The target is a trafficking protein particle complex subunit from Pentapetalae, a group of flowering plants. Its binding site combines a histidine-rich helical surface with neighbouring loop and strand residues, and the binder is a nanobody (VHH).

Target sequence: MIVCVAVIGHQNNPLYIQSFTEADDALKLHHIVHCSLDVVEERVNNPKKSGPTLNETFLGLLYPTENYKVYGYLTNTKVKFILVTTDLDVRDADVRNFFRRFHAAYVDAVSNPFHVPGKKITSKTFAERVSNIVKSFGLSSAS

Starting nanobody: DVQLVESGGGLVQAGGSLRLSCAASGFTYKDILEYWGRQAPGKGREWVSFIRKIGDWTAYASSVKGRFTISRDNAKNTLYLQMNNLKPEDTALYYCAKMYRGRRYPADKSWGQGTQVTVSS

Computed backbone of the complex, before any changes:
Amino acid sequence: MIVCVAVIGHQNNPLYIQSFTEADDALKLHHIVHCSLDVVEERVNNPKKSGPTLNETFLGLLYPTENYKVYGYLTNTKVKFILVTTDLDVRDADVRNFFRRFHAAYVDAVSNPFHVPGKKITSKTFAERVSNIVKSFGLSSAS
Amino acid sequence: DVQLVESGGGLVQAGGSLRLSCAASGFTYKDILEYWGRQAPGKGREWVSFIRKIGDWTAYASSVKGRFTISRDNAKNTLYLQMNNLKPEDTALYYCAKMYRGRRYPADKSWGQGTQVTVSS
């Protein structure tokens, strides 16, 4: 299941991190997210694609660990979304759908006139939407 | 040589507070002081708190969140842990750890000798 989601600013600063596990692993999940940013940077700075600069894209599996899969998504403003899951059989299509819904929630949150660009996301509505997206991901994968 | 010296431990009653310090010397540009950990008697080590070198990212184990606060003074190469509302379950040897910065997964960790915290009920 999804155990952590994060929004990371273009300067690799944390804008939002939410854990969905009760265990003492919350700090470990923050560490996993922090370490994954090196992989994101390598993919962004490695120009494997022809044409214009990298835009919004699903980065795919950043790395597996023994207990987790870590997925990334990059917005056109170079904000990163990170997904950490314990489901080692998760399909890329399900992760793409998660990021599509997550991105929509993010856009709504940062479009709020009281949101300060480049600062942490403190919207309770955003946190509720993220929780609902995470809950529905498990239900979708189970079917 | 790299040295990590933890201090500030002691005996305290439940509900009390302590402030731990970790002074580091001999660091190279690849060494990063970012973590507090602890080990209770008869248990494995657990990480307690994390702070990124520039201080913009902090994280806590769920068992201490809201009670402990990590901070750092980069000019002194020192890491702090403010522990409030201490519980008997917090009794442990507390140590800081350096990380070796690389371009890959978590670097090898090393830690100091630790400072004992004992919380009586």
């Amino acid at each position: 299941m999804i155990v952590c989601v994060a929004v990371i600013g273009h300067q690799n600063n944390p804008l939002y991190i939410q854990s969905f596990t009760e265990a003492d692993d919350a700090l470990k999940l923050h560490h996993i997210v922090h370490c994954s940013l090196d992989v994101v940077e390598e993919r962004v700075n490695n120009p494997k694609k022809s044409g214009p600069t990298l835009n919004e894209t699903f980065l795919g599996l950043l790395y597996p660990t023994e207990n987790y899969k870590v997925y990334g998504y990059l917005t056109n403003t170079k904000v990163k979304f990170i997904l950490v899951t314990t489901d080692l059989d998760v399909r890329d299509a399900d992760v793409r759908n998660f990021f599509r819904r997550f991105h929509a929630a993010y856009v709504d949150a940062v479009s709020n006139p009281f949101h300060v660009p480049g600062k942490k996301i403190t919207s309770k509505t955003f946190a509720e939407r993220v929780s609902n997206i995470v809950k529905s991901f498990g239900l979708s994968s189970a079917s | 040589d790299v040295q990590l010296v933890e201090s500030g431990g002691g005996l305290v009653q439940a509900g009390g507070s302590l402030r731990l310090s970790c002074a580091a010397s001999g660091f190279t540009y690849k060494d990063i002081l970012e973590y507090w950990g602890r080990q209770a008697p008869g248990k494995g080590r657990e990480w307690v708190s994390f702070i990124r070198k520039i201080g913009d990212w902090t994280a806590y184990a769920s068992s201490v969140k809201g009670r402990f606060t990590i901070s750092r003074d980069n000019a002194k190469n020192t890491l702090y842990l403010q522990m409030n509302n201490l519980k008997p379950e917090d009794t442990a040897l507390y140590y800081c750890a350096k990380m070796y910065r690389g371009r890959r997964y978590p670097a090898d960790k090393s830690w100091g000798q630790g400072t004992q915290v004992t919380v009586s009920s």

All structures and binding outcomes here are computed, not measured. Numbering is sequential along each chain and follows no antibody scheme.

At the start, the nanobody's CDR2 loop sets Trp57 among target Ile8, Pro14, Ile17, Val33, His34 and Leu37, with Phe50, Arg52 and Ala59 of the same loop making nearby contacts. Binder Tyr35 in CDR1 meets target His31, framework Trp47 rests on target Leu27, and CDR3 reaches target Glu42 and Tyr63. Each round mutates the running best, the top-ranked nanobody so far.

## Round 1: p.Trp57Asp

The predicted effect of p.Trp57Asp on binding, judged against the running best, is a reduction. The tryptophan covers a largely hydrophobic patch and hydrogen-bonds to target His30, whereas the aspartate variant cannot be placed reliably. A short, charged side chain probably leaves that patch uncovered and is costly to bury.

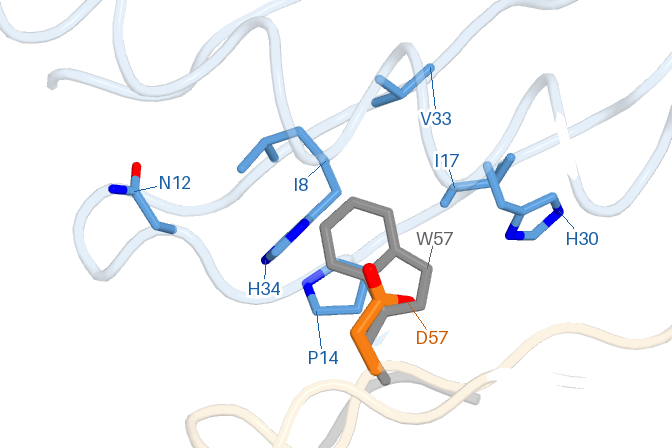
The p.Trp57Asp mutation overlaid on the earlier pose, with the old side chain gray, the new one orange and target residues, including Ile8, Pro14 and His30, blue. The close-ups each come from a single predicted structure, whose polar contacts are dashed; the discussion ignores those that don't recur across predictions.

## Round 2: p.Trp57Tyr

Under p.Trp57Tyr, the interface with the target is expected to become weaker. Tyrosine keeps an aromatic ring, yet no dependable binding arrangement emerges. Tryptophan's larger indole may be needed to span the patch while also reaching target His30.

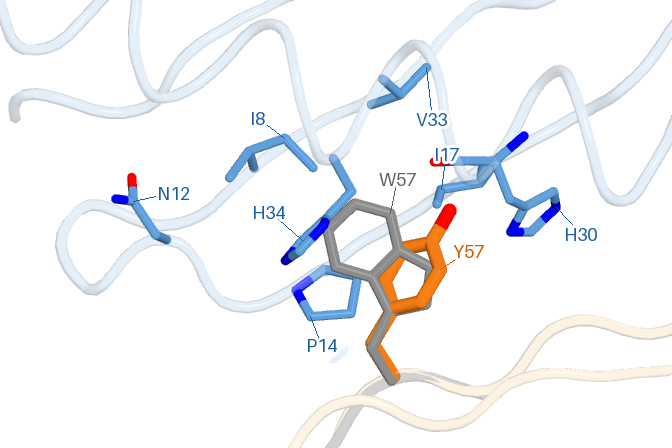
The p.Trp57Tyr mutation overlaid on the earlier pose, near target Pro14, Ile17 and His30.

## Round 3: p.Trp57Tyr and p.Tyr105Gly

The variant with p.Trp57Tyr and p.Tyr105Gly is predicted to be a weaker binder than the running best. Glycine removes the CDR3 ring that lies against target Tyr63, and the variant's placement is uncertain. Since p.Trp57Tyr is unfavorable alone, the glycine's contribution is unknown.

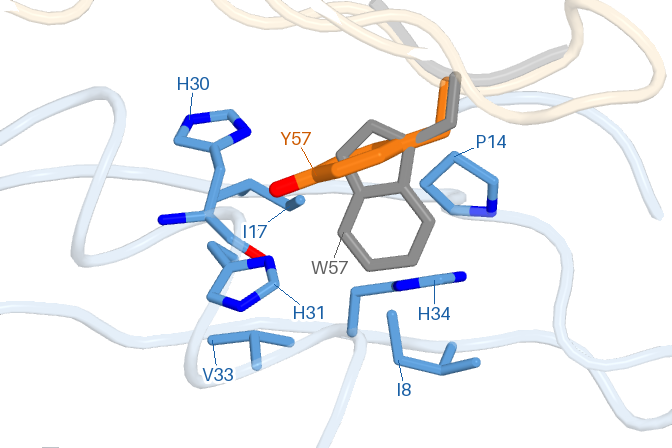
The p.Trp57Tyr mutation superposed on the earlier pose, with target Ile8, His30, His31 and His34.

## Round 4: p.Tyr35Asp and p.Arg103Phe

Together, p.Tyr35Asp and p.Arg103Phe bring a reduction in predicted binding. Binder Tyr35 rests on target His31 and hydrogen-bonds to it, while binder Arg103 forms a salt bridge with target Glu42. The pair removes both the tyrosine ring and the positive charge, and gives no trustworthy pose. Either change could be responsible.

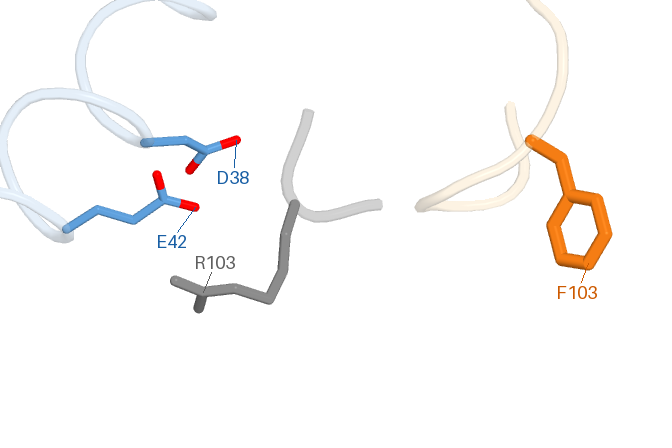
The p.Arg103Phe mutation overlaid on the earlier pose, beside target Asp38 and Glu42.

## Round 5: p.Phe50Thr

With p.Phe50Thr, the modelled interface becomes weaker. Binder Phe50 lies against target His34, and the threonine variant has no well-defined position on the target. A small, branched side chain probably cannot reproduce the ring's reach and broad contact surface.

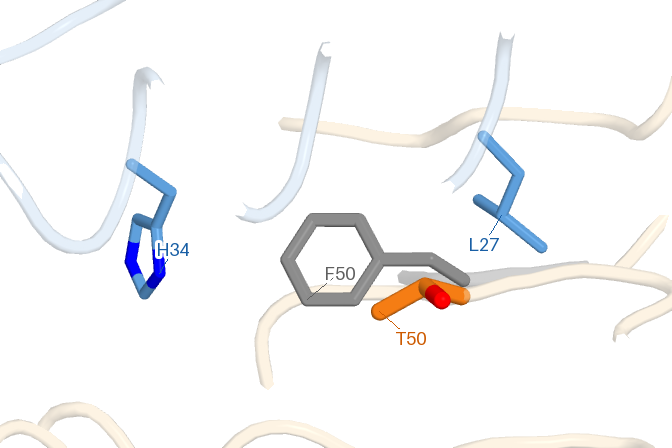
The p.Phe50Thr mutation overlaid on the earlier pose, with target Leu27 and His34.

## Round 6: p.Ala59Phe and p.Met99Asn

The variant combining p.Ala59Phe and p.Met99Asn is computed to bind more weakly than the running best. Binder Ala59 sits against target His30, while Met99 in CDR3 only grazes target His31. One mutation adds bulk and the other polarity, but the new contacts are uncertain and this round cannot separate their effects.

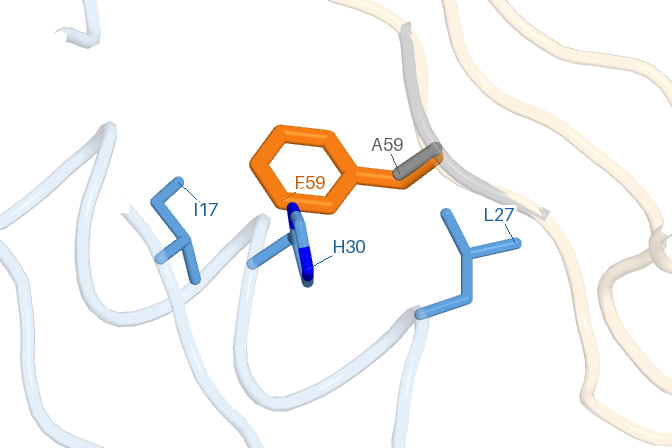
The p.Ala59Phe mutation superposed on the earlier pose, near target Ile17, Leu27 and His30.

## Round 7: p.Ala59Phe

The predicted effect of p.Ala59Phe alone is a reduction in binding. Alanine's methyl group fits against target His30, whereas the phenylalanine variant finds no reliable fit, suggesting too little room for a ring. This mutation could account for round 6, leaving the effect of p.Met99Asn unresolved.

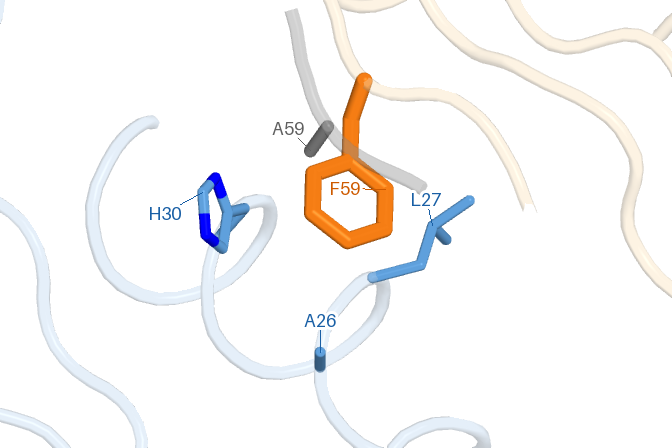
The p.Ala59Phe mutation with target Ala26, Leu27 and His30.

## Round 8: p.Tyr35His

Under p.Tyr35His, the interface is predicted to weaken. The variant cannot be positioned with confidence. Histidine is aromatic and can hydrogen-bond, but it may be too short to reproduce tyrosine's packing and bonding with target His31. The starting nanobody remains the running best.

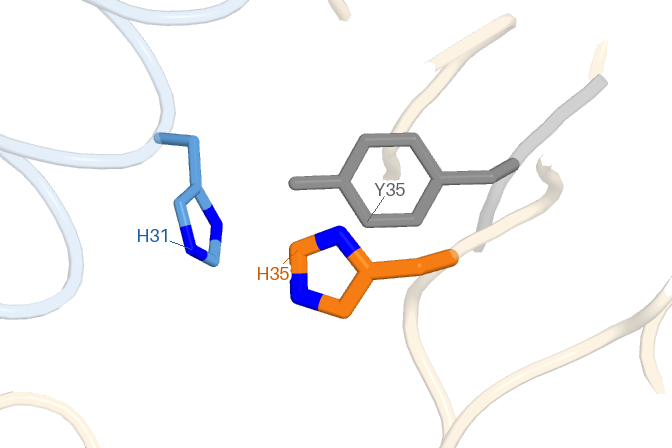
The p.Tyr35His mutation beside target His31.

## Round 9: p.Arg103Tyr

The p.Arg103Tyr variant is predicted to be a stronger binder than the running best, and it is carried forward. Arginine's salt bridge with target Glu42 gives way to a glancing contact with target Cys35, which hardly explains the gain.

However, the whole pose shifts. Binder Leu33 now meets target His34, and binder Phe50 gains target His30 and His31, while binder Tyr105 leaves target Tyr63. The benefit may come from this added packing along the histidines.

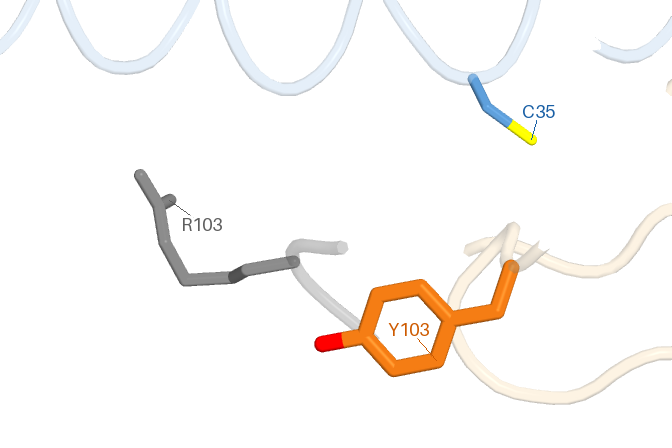
The p.Arg103Tyr mutation near target Cys35, with the old binder overlaid on the new pose.

## Round 10: p.Leu33Tyr and p.Tyr100His

The computed effect of p.Leu33Tyr with p.Tyr100His is a large improvement in binding, and both join the running best. In CDR1, Leu33 touches target His31 and His34, whereas its tyrosine replacement rests on His34 alone. Nearby, binder Tyr35 gains packing and a hydrogen bond with that same histidine.

Binder position 100 makes no consistent target contact before or after. Better aromatic packing around target His34 is therefore a plausible explanation, although neither mutation can be credited separately.

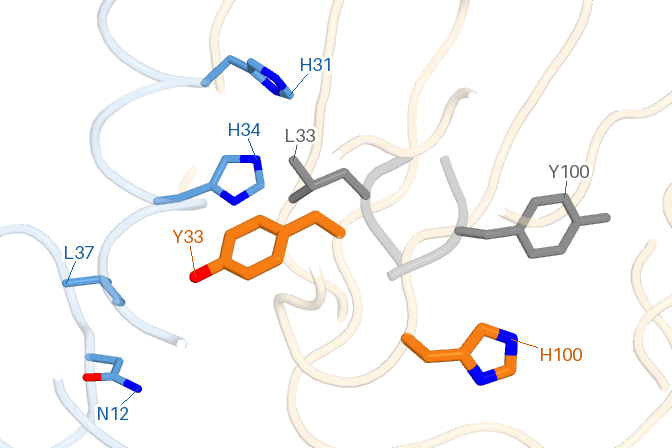
The p.Leu33Tyr and p.Tyr100His mutations with target Asn12, His31, His34 and Leu37.

## Round 11: p.Tyr33Ser

Under p.Tyr33Ser, the interface is expected to become much weaker. Serine forms a hydrogen bond with target His34 in place of the ring's packing, and binder Tyr35 loses both its packing and its bond to that histidine. The bulk of binder Tyr33 seems to support its neighbour too, which a new hydrogen bond does not make up for.

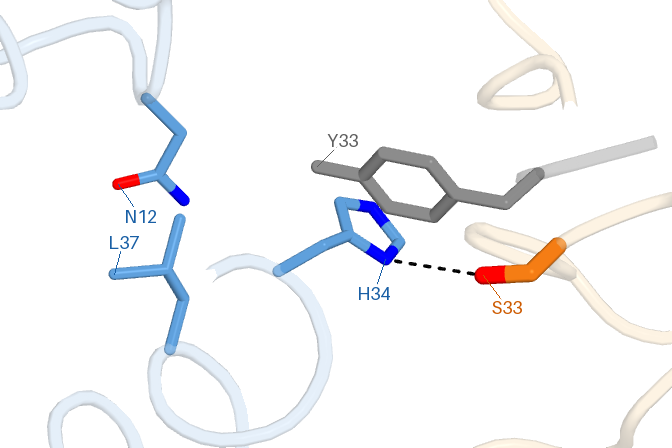
The p.Tyr33Ser mutation near target Asn12, His34 and Leu37.

## Round 12: p.Asp31Glu

The p.Asp31Glu variant is about the same as the running best in predicted binding, and it is not kept. Binder Asp31 only brushes target Asn12, and glutamate makes no lasting contact. Binder Tyr35 loses its packing on target His34 without evident cost. This peripheral CDR1 position appears to tolerate a longer side chain of the same charge.

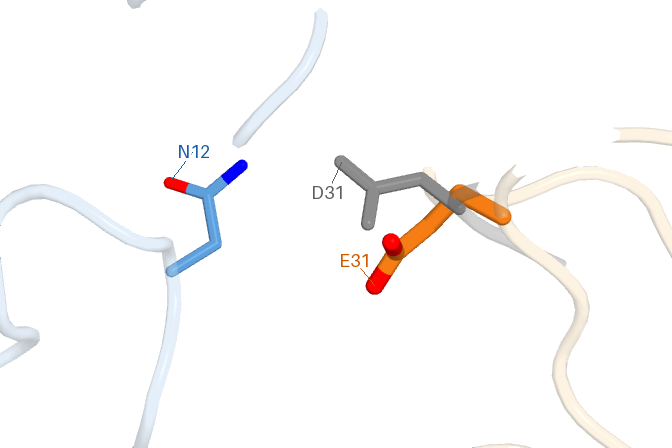
The p.Asp31Glu mutation beside target Asn12.

## Round 13: p.Tyr33Ser and p.Trp57Tyr

The joint effect of p.Tyr33Ser and p.Trp57Tyr is a large reduction in predicted binding. The ring against target His34 and the indole on the hydrophobic patch are both replaced, and no credible pose remains. Each mutation has been unfavorable alone, and there is no sign that they compensate for each other.

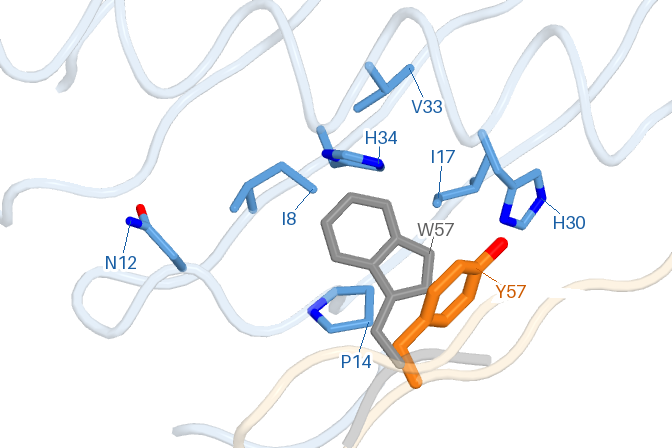
The p.Trp57Tyr mutation overlaid on the earlier pose, among target Ile8, Pro14, Val33 and His34.

## Round 14: p.Tyr35His

With p.Tyr35His, now applied to the updated running best, the modelled interface becomes weaker. Tyrosine packs against and hydrogen-bonds to target His31 and His34, while histidine only skims them. Binder Tyr103 picks up target Val39, but binder Ala59 loses target Leu27. As in round 8, tyrosine's reach seems to matter.

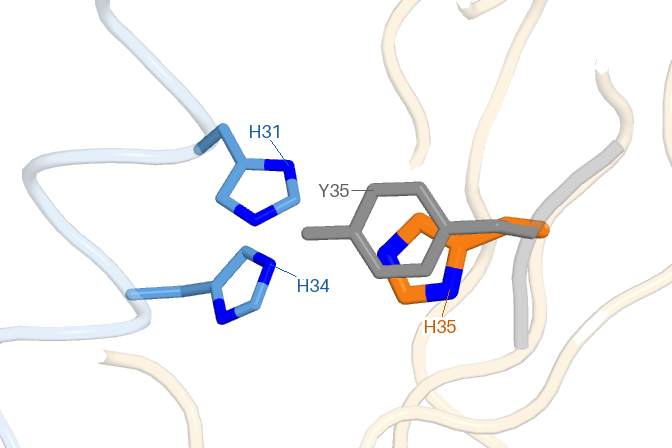
The p.Tyr35His mutation with target His31 and His34.

## Round 15: p.Trp57Arg and p.Arg101Tyr

The variant carrying p.Trp57Arg and p.Arg101Tyr is predicted to be a far weaker binder than the running best. The first mutation brings a charge to the hydrophobic patch, and the second removes a CDR3 salt bridge with target Glu41. Both could hurt, but the resulting geometry is uncertain and their shares cannot be separated.

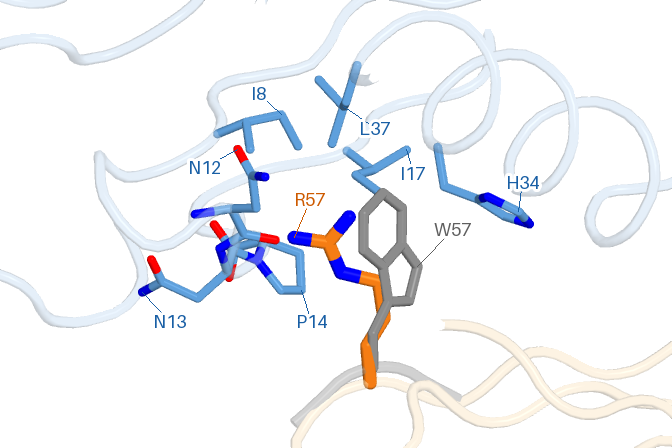
The p.Trp57Arg mutation superposed on the earlier pose, near target Ile8, Pro14, Ile17 and Leu37.

## Round 16: p.Arg52Ser and p.Trp57Tyr

The predicted effect of p.Arg52Ser with p.Trp57Tyr is a large reduction in binding. Binder Arg52 lies against target Asn12 and hydrogen-bonds to the backbone of target Gln11 and Asn12. Serine is probably too short to do this. The variant has no reliable placement, however, and losing the tryptophan is already unfavorable by itself.

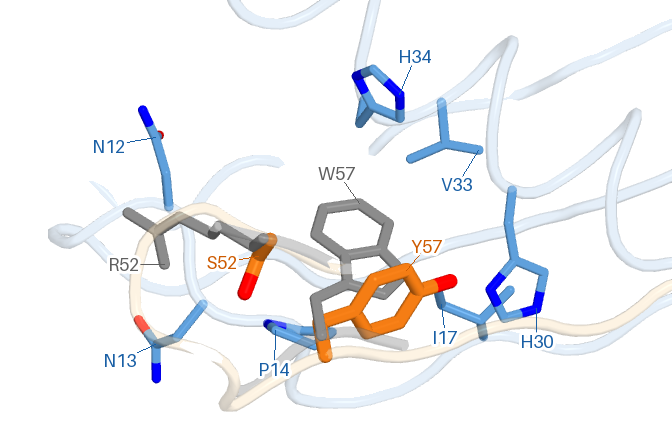
The p.Trp57Tyr and p.Arg52Ser mutations overlaid on the earlier pose, with target Asn12, Pro14, His30 and His34.

## Round 17: p.Arg52Asn

Under p.Arg52Asn, the interface is computed to become much weaker. Asparagine loses the backbone bonds to target Gln11 and Asn12 and makes only faint contact with target His34. The pose shifts, and although binder Tyr103 gains target Thr65, binder Tyr35 loses its hold on target His34. Arginine's long reach to the target loop appears to keep the rest of the interface aligned.

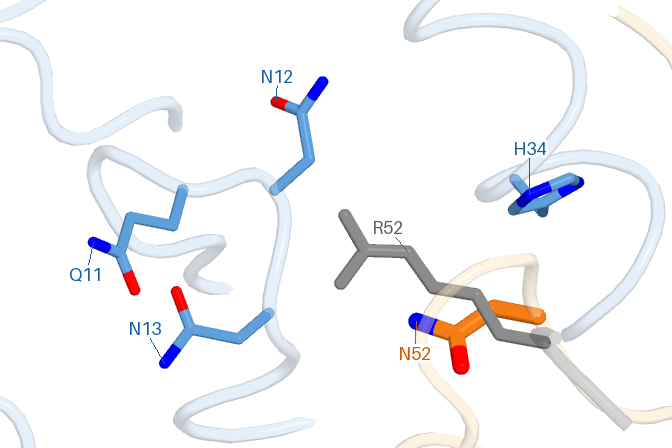
The p.Arg52Asn mutation with target Gln11, Asn12, Asn13 and His34.

## The final design

The best design overall is the one from round 10, carrying p.Leu33Tyr, p.Tyr100His and p.Arg103Tyr. Its predicted binding is far better than that of the start, and its interface is modelled with moderate confidence.

Final nanobody: DVQLVESGGGLVQAGGSLRLSCAASGFTYKDIYEYWGRQAPGKGREWVSFIRKIGDWTAYASSVKGRFTISRDNAKNTLYLQMNNLKPEDTALYYCAKMHRGYRYPADKSWGQGTQVTVSS

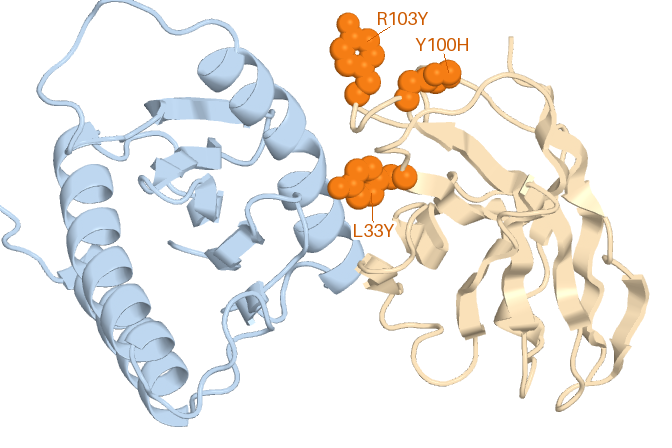
The whole final complex, with the target pale blue, the binder pale orange and the side chains that differ from the start as orange spheres.

## What this target wants

The predictions favor aromatic side chains along the target's histidines: binder Tyr33 against target His34, binder Tyr35 bonding to target His31 and His34, and binder Phe50 across target Leu27, His30 and His34. They also favor tryptophan at binder position 57 for the hydrophobic patch, arginine at 52 for the target loop's backbone, and a small residue such as alanine at 59. At binder position 103, tyrosine is preferred to arginine, perhaps through its effect on the pose.

Other modelled contacts are never tested individually. Binder Trp47 meets target Leu27, binder Asp56 meets target Asn13, binder Ser62 hydrogen-bonds to target Asp25, and binder Arg101 pairs with target Glu41.

In the binder, the predictions argue against shorter side chains at 33, 35, 50 or 52, a bulky ring at 59, and a charge or smaller ring at 57. They favor preserving the packing around the histidines over keeping or adding a lone polar contact at its expense.